The target is a nitroreductase family protein from Clostridium.

Target sequence: MGDNHEILHEITSIIADWAEESIENGVLKNSPWVQNTVSTIEQYRNNNKDTILRDAPCLLIATAPREQKELGRDNTRFSLTYVQLYAQTLGLGTCWSGLFEYCSMAEYEPLLRLLNISKDRVVTGALLVGYPLYNFKRLVDRNTLEITWQ

Starting minibinder sequence: NFSLNVILITKKRTVTFEVNARSDDDNSEITITIRVDDGEIDEETRIFISAAIAAVANAAEMDELEELLNS

A model of the two together, with the target as the first chain:
Amino acid sequence: MGDNHEILHEITSIIADWAEESIENGVLKNSPWVQNTVSTIEQYRNNNKDTILRDAPCLLIATAPREQKELGRDNTRFSLTYVQLYAQTLGLGTCWSGLFEYCSMAEYEPLLRLLNISKDRVVTGALLVGYPLYNFKRLVDRNTLEITWQ
Amino acid sequence: NFSLNVILITKKRTVTFEVNARSDDDNSEITITIRVDDGEIDEETRIFISAAIAAVANAAEMDELEELLNS
Repeated sequence: MGDNHEILHEITSIIADWAEESIENGVLKNSPWVQNTVSTIEQYRNNNKDTILRDAPCLLIATAPREQKELGRDNTRFSLTYVQLYAQTLGLGTCWSGLFEYCSMAEYEPLLRLLNISKDRVVTGALLVGYPLYNFKRLVDRNTLEITWQ
Repeated sequence: NFSLNVILITKKRTVTFEVNARSDDDNSEITITIRVDDGEIDEETRIFISAAIAAVANAAEMDELEELLNS
């Protein structure tokens, strides 16, 4: 990997490509997330709005040996939850990215190649970390939207 | 034994954490290896690294507890 400062944008582009392919191929046709995925792609392609990684300044990705996939996913779940709690003490926000998780679980080759993840490992989870778009007063707006409709 | 790798990607850096937990009858050992490119790490990256280290240390600790409960 050469220069890292564009890598996050490249990840978003790769995931958008995967999502488009998955819709065109019918992979997601019966998924309850298909409408959200279409909307995400439209925002990215038409409005240059990144709701995949949300322009987060930091992405944490966990991997484990393929033969330890279940243990790795269990450990990742607990560890990233602690990151969410600890990040609040540092004034940071966190967010999960469903499309990143689906794309990595599908083992989409362009994503794994960009991340230099060898074939004997699997992605076990990921977390976006950054500065909240809103302080606690504005988190009420985001929390209300997430609570009422997520 | 288990192995967990964490890749931390920021706009400036990619940092890799390798966590290896090893347990025999006599000893338990946790090794955390952090690899960073050359150069100084800016303060923002240090904050993100600090958050990632908490995750890595917890993962190793939880695996050790699971081994004890299953022994």

All structures and outcomes here are computed predictions, not experimental measurements.

Problem: The first round tries E44→S + A51→G + D63→S. In the binder's helix, E44 rests against target Y131, A51 grazes target V83, Y86 and L90, and D63 has no lasting contact. What do smaller side chains do?

Solution: Computed binding goes down, so the starting sequence remains the working design. S63 gains a hydrogen bond to target N75, but S44 loses target Y131 and G51 only brushes target Y86. Lost contact may be responsible, along with glycine's tendency to loosen helices.

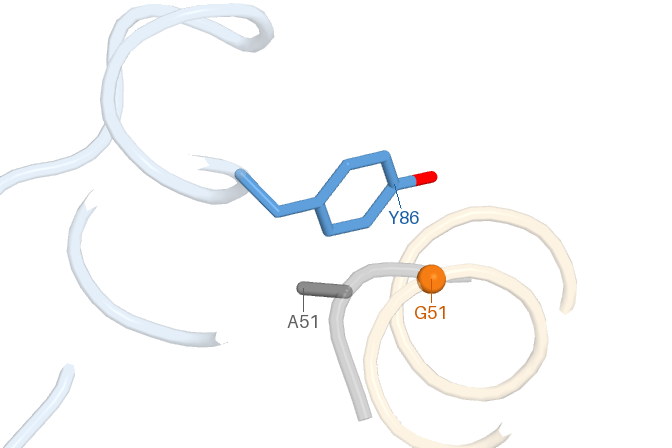
A51→G beside target Y86, with the old binder overlaid on the new pose; old side chains are gray, new ones orange and target residues blue. The close-ups each come from a single predicted structure, whose polar contacts are dashed; a bond that most other predictions lack is treated as absent in the text.

Problem: Binder I7, in the first strand, pairs backbones with target I61 and leans on target I117. Binder F48, in the helix, nestles among target P57, C58, L92, V129 and Y131. How does I7→V + F48→R fare?

Solution: It scores far below the working design, and the model cannot place it reliably. Putting a charge into the largely hydrophobic pocket around binder position 48 is a likely cause, though the shorter V7 may contribute.

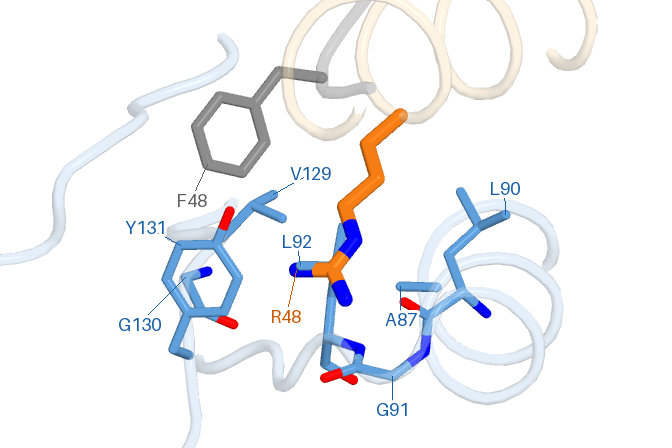
F48→R overlaid on the earlier design's pose, near target L90, L92, V129 and Y131.

Problem: Binder N58 lies against target Y82, binder A59 skims target S79, and binder E66 makes no regular contact. What comes of N58→S + A59→V + E66→D?

Solution: Computed binding is essentially unchanged, and the changes are not kept. S58 stays against target Y82 and hydrogen-bonds to target S79, while V59 and D66 add no contacts. This stretch of helix seems to tolerate modest substitutions.

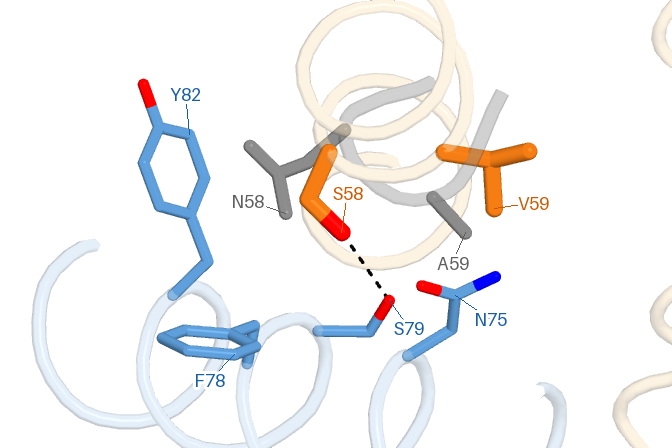
N58→S + A59→V with target N75, F78, S79 and Y82.

Problem: Binder N5 pairs backbones with target T63 and touches target R121, while binder I7 meets target I61 and I117. What happens with N5→Y + I7→L?

Solution: The predicted effect is strongly negative, and no trustworthy binding position emerges. Tyrosine may be too bulky here, and leucine favors strands less than isoleucine does, but the two effects cannot be separated.

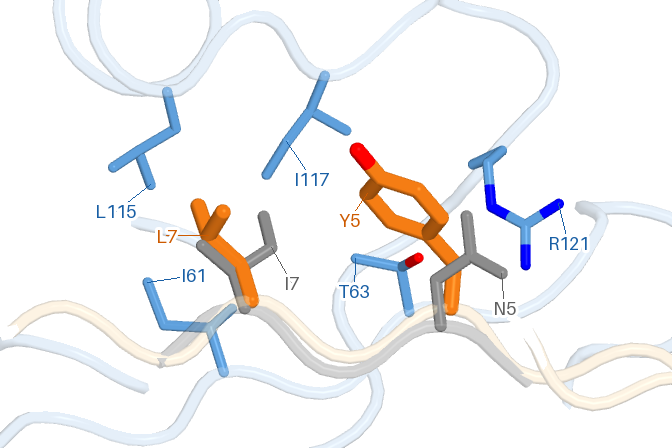
N5→Y + I7→L near target I61, T63, I117 and R121.

Problem: Binder L8 covers target C58 and L60, and binder F48 occupies the neighboring pocket lined by target P57, L92, V129 and Y131. What is the effect of L8→R + F48→E?

Solution: The variant is a much poorer predicted binder, with an uncertain placement. Both changes put charges against mostly nonpolar surface, where shedding their water is probably costly.

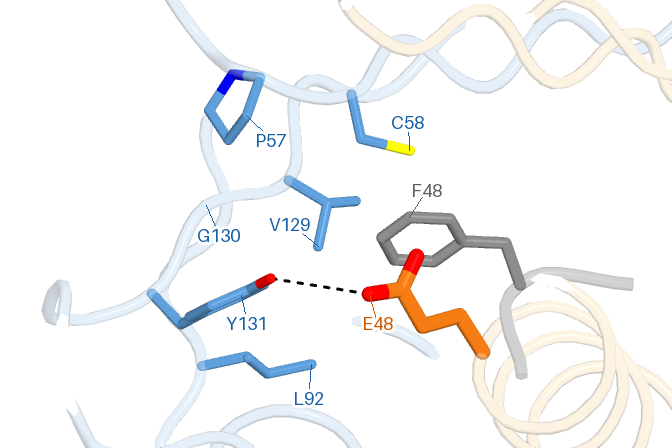
F48→E among target P57, C58, L92, V129 and Y131.

Problem: Binder V6 lightly touches target L60, I61 and A62, binder I7 reaches target I61 and I117, and binder D63 is free. Where does V6→A + I7→K + D63→N land?

Solution: It underperforms in silico. K7 keeps the backbone bond to target I61 but loses target I117, and binder I9 slips off target I7. A6 and N63 make only glancing contacts. The strand pairing survives, so weaker hydrophobic packing around it may explain the drop.

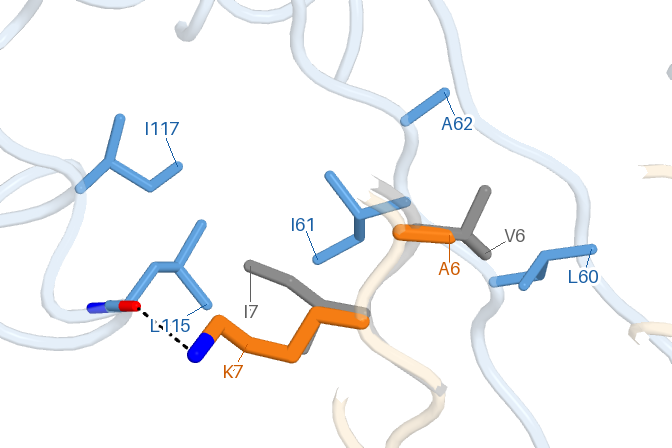
V6→A + I7→K alongside target L60, I61, A62 and I117.

Problem: Along the binder's helix, I47 touches target L92, F48 fills its pocket beside target V129 and Y131, and N58 meets target Y82. How does I47→M + F48→H + N58→D compare?

Solution: Computed binding falls steeply, and the model finds no dependable arrangement for the pair. Histidine keeps a ring at position 48, but a smaller, more polar one that may suit the pocket badly. The other changes could share the blame.

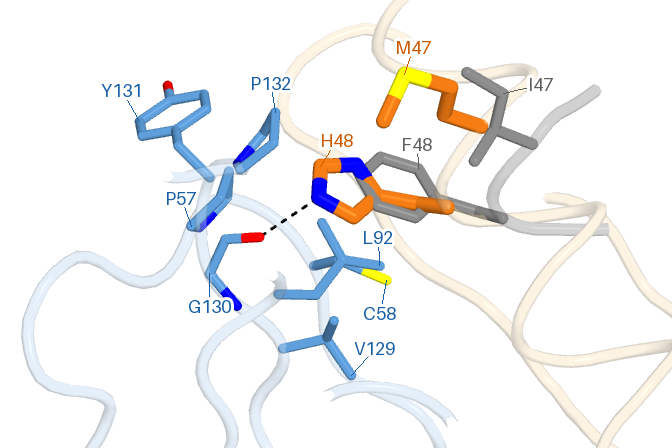
I47→M + F48→H near target P57, L92, V129 and Y131.

Problem: Binder L4 has faint contacts around target A62, T63 and T76, binder E44 rests on target Y131, and binder F48 sits in its pocket. What does L4→V + E44→A + F48→I do?

Solution: The variant badly underperforms in silico, and its position on the target is unresolved. Isoleucine is hydrophobic, so the pocket may also need phenylalanine's size and flat shape, although two other side chains shrink here as well.

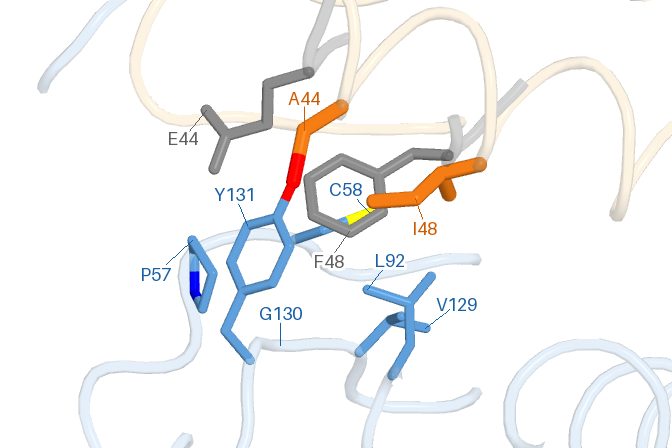
E44→A + F48→I with target P57, C58, L92, V129 and Y131.

Problem: Binder N5 bonds to the backbone of target T63 and lies against target R121. Binder A51 only just reaches target V83, Y86 and L90. What follows from N5→T + A51→L?

Solution: Computed binding goes up, and this becomes the working design. L51 fits against target V83, Y86, A87 and V129, apparently filling space that alanine leaves empty. T5, a good strand former, keeps the backbone pairing and hydrogen-bonds to target R121. Further along the helix, binder N58 and A59 gain hydrogen bonds to target S79 and N75, respectively. Either change, or both, could supply the gain.

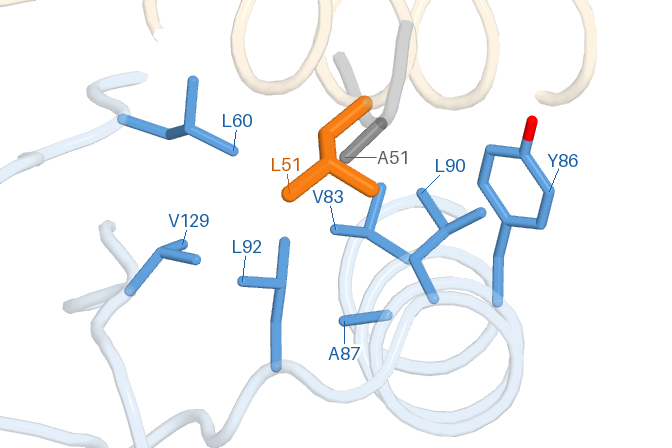
A51→L among target V83, Y86, A87, L90, L92 and V129.

Problem: Binder N1 makes a backbone hydrogen bond to target Q68. Binder T10, at the strand's far end, brushes target N4, H5, L8, P57 and C58. How does N1→H + T10→K do?

Solution: It scores well below the working design. H1 keeps the bond to target Q68 and K10 makes only light contact, but binder K11 and R13 lose their backbone bonds to target H5 and N4, respectively. Lysine may unsettle the turn that holds the start of the target chain.

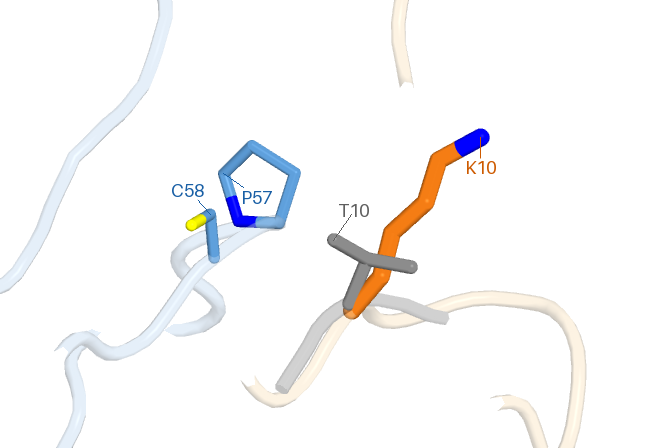
T10→K next to target P57 and C58.

Problem: Binder F2 lies across target L71 and N75, and binder E44 now hydrogen-bonds to target Y131 as well as resting on it. What is the result of F2→V + E44→A?

Solution: The predicted effect is large and negative. V2 merely skims target Q68 and N75, A44 hardly reaches target Y131, and binder S3 lets go of target P65 and Q68. The shorter side chains seem to loosen two separate anchor points.

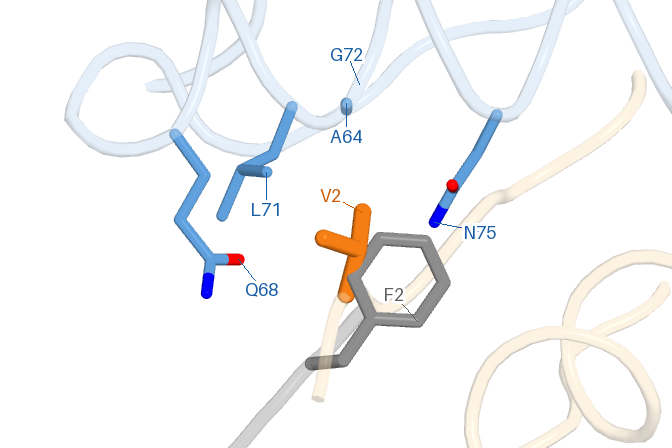
F2→V near target Q68, L71, G72 and N75.

Problem: Binder S50 sits just within reach of target Y86 and L90, and binder M62 leans on target F78. What does S50→R + M62→K bring?

Solution: Computed binding holds about level, and the working design stays. R50 hydrogen-bonds to target Y86, and K62 bonds to target N75 while still touching F78. Binder S3 and A59 lose backbone bonds to target Q68 and N75, respectively, so gains and losses may cancel.

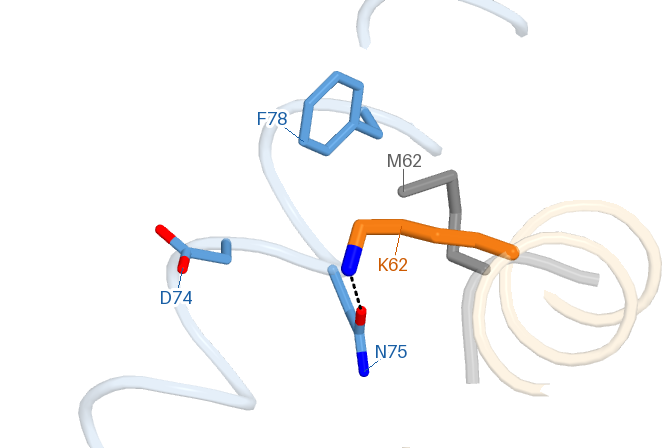
M62→K with target D74, N75 and F78.

Problem: Binder K11, in the loop after the first strand, touches target H5 and P57 and bonds to both backbones. Binder E44 bonds to target Y131. How does K11→R + E44→R perform?

Solution: It is a poorer predicted binder. R11 keeps target P57 and trades H5 for the backbone of target D55. R44 reaches target Q150 and still touches target Y131, but no longer hydrogen-bonds to it. That lost bond may matter, since glutamate can accept a bond from the tyrosine hydroxyl and arginine's side chain cannot.

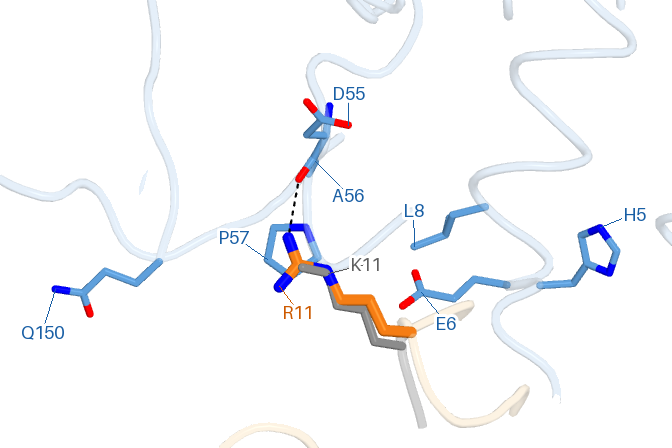
K11→R near target H5, D55, P57 and Q150.

Problem: Binder F2 covers target L71 and N75, while binder T5 hydrogen-bonds to target T63 and R121. What about F2→L + T5→Y?

Solution: Computed binding drops sharply. L2 touches target Q68, L71, G72 and N75, and Y5 keeps the backbone pairing but gives up its hydrogen bond to target R121. These contacts hardly explain so large a fall. Both variants with tyrosine at position 5 do badly, hinting that a small polar residue fits better.

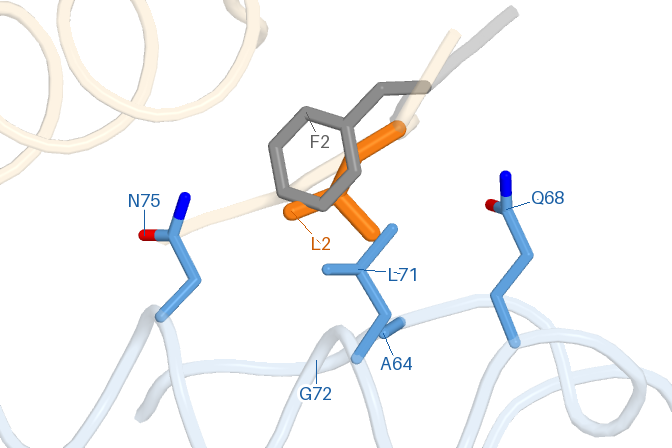
F2→L among target Q68, L71, G72 and N75.

Problem: Binder K11 holds target H5 and P57, binder I47 now only grazes target L90 and L92, and binder S50 brushes target Y86 and L90. How does K11→R + I47→L + S50→R turn out?

Solution: It outperforms the working design in silico and replaces it. R11 keeps both backbone bonds, R50 hydrogen-bonds to target Y86, and both L47 and binder L51 settle against target L92. Tighter hydrophobic packing is a plausible reason. Each arginine has appeared before without a gain, but with different partners, so the credit cannot be assigned to L47 alone.

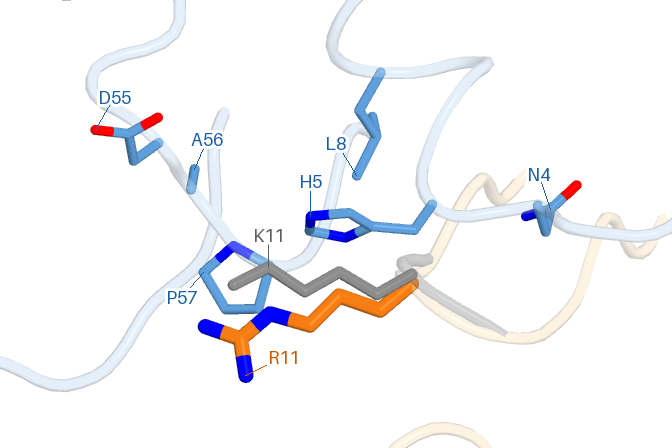
K11→R beside target N4, H5, D55 and P57.

Problem: Binder E44 and R50 hydrogen-bond to target Y131 and Y86, respectively, and binder M62 rests on target F78. What happens with E44→D + R50→K + M62→Q?

Solution: The variant scores far below the working design. D44 keeps its bond, K50 leaves target Y86 for L90, and Q62 adds bonds to target N75 and S79. Meanwhile, binder F2 loses target L71, and binder A59 loses its bond to target N75. These losses may contribute, but the size of the drop is not obvious from the contacts.

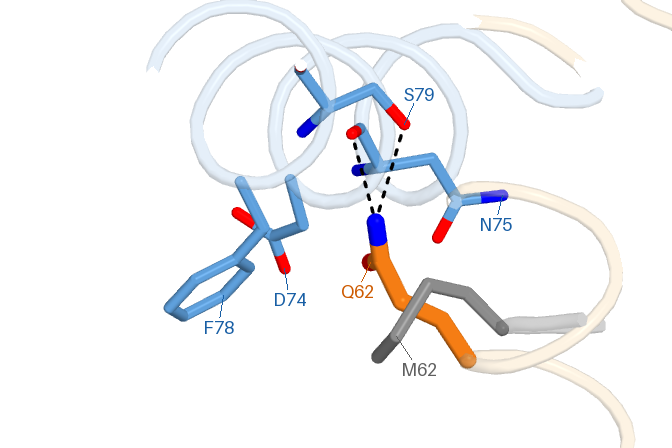
M62→Q with target D74, N75, F78 and S79.

Problem: Binder T5 bonds to target T63 and R121, binder R50 bonds to target Y86, and binder L51 sits among target V83, Y86, A87, L92 and V129. What is the effect of T5→S + R50→M + L51→M?

Solution: Predicted binding barely moves, and the changes are not carried forward. S5 preserves threonine's bonds, and M51 occupies much the same hydrophobic patch. M50 has no lasting contact, which suggests that arginine's bond to target Y86 is dispensable.

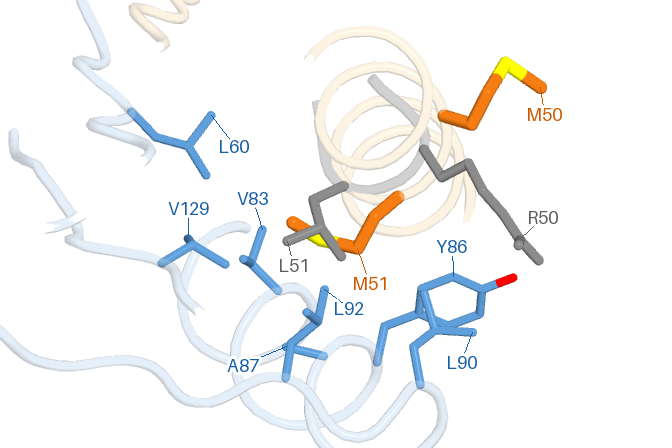
R50→M + L51→M near target V83, Y86, L90 and V129.

Problem: Binder F48 fills the pocket formed by target P57, C58, L92, V129 and Y131. Binder R50 bonds to target Y86, and binder A54 tucks against target Y82 and Y86. How does F48→I + R50→I + A54→F fare?

Solution: Computed binding goes down a long way. I48 retains only target C58, neither I50 nor F54 holds a contact, and binder L51 loses target L92 and V129. An underfilled pocket, perhaps with a ring too large for position 54, seems to shift the helix out of place.

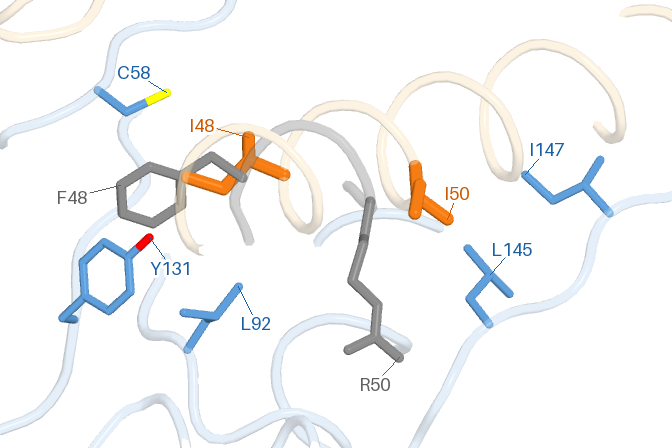
F48→I + R50→I near target C58, L92 and Y131, with the old binder overlaid on the new pose.

The best design carries N5→T + K11→R + I47→L + S50→R + A51→L and is a far better predicted binder than the start, with a confidently modelled interface.

Final sequence: NFSLTVILITRKRTVTFEVNARSDDDNSEITITIRVDDGEIDEETRLFIRLAIAAVANAAEMDELEELLNS

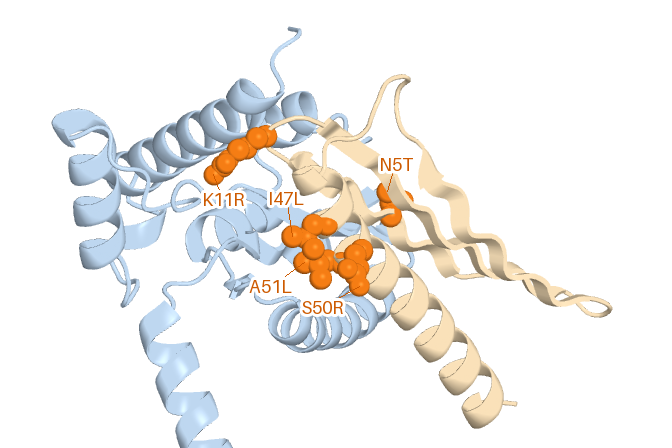
The final complex, with the target in pale blue, the binder in pale orange and side chains that differ from the start as orange spheres.

The predictions favor a binder that grips this target with a strand and a helix, though every lesson comes from changes made in combination. The strand pairs with the backbone of target L59, I61 and T63. It does best with phenylalanine at binder position 2, threonine or serine at 5 near target R121, and hydrophobic residues at 7, 8 and 9. Binder T10 and the loop after it hold the target around N4, H5 and P57.

On the helix, the predictions favor phenylalanine at binder position 48, since every variant replacing it falls far behind. They also favor leucine at 47 against target L92, leucine or methionine at 51 against target V83, Y86 and V129, glutamate at 44 beside target Y131, and a small residue at 54. Binder positions 50, 58 and 62 accept some variation.

The choices the predictions disfavor are charges on the hydrophobic patches, tyrosine at binder position 5, lysine at 10, and smaller side chains at 2, 44 or 48. Extra hydrogen bonds at the edge of the interface do not reliably improve computed binding.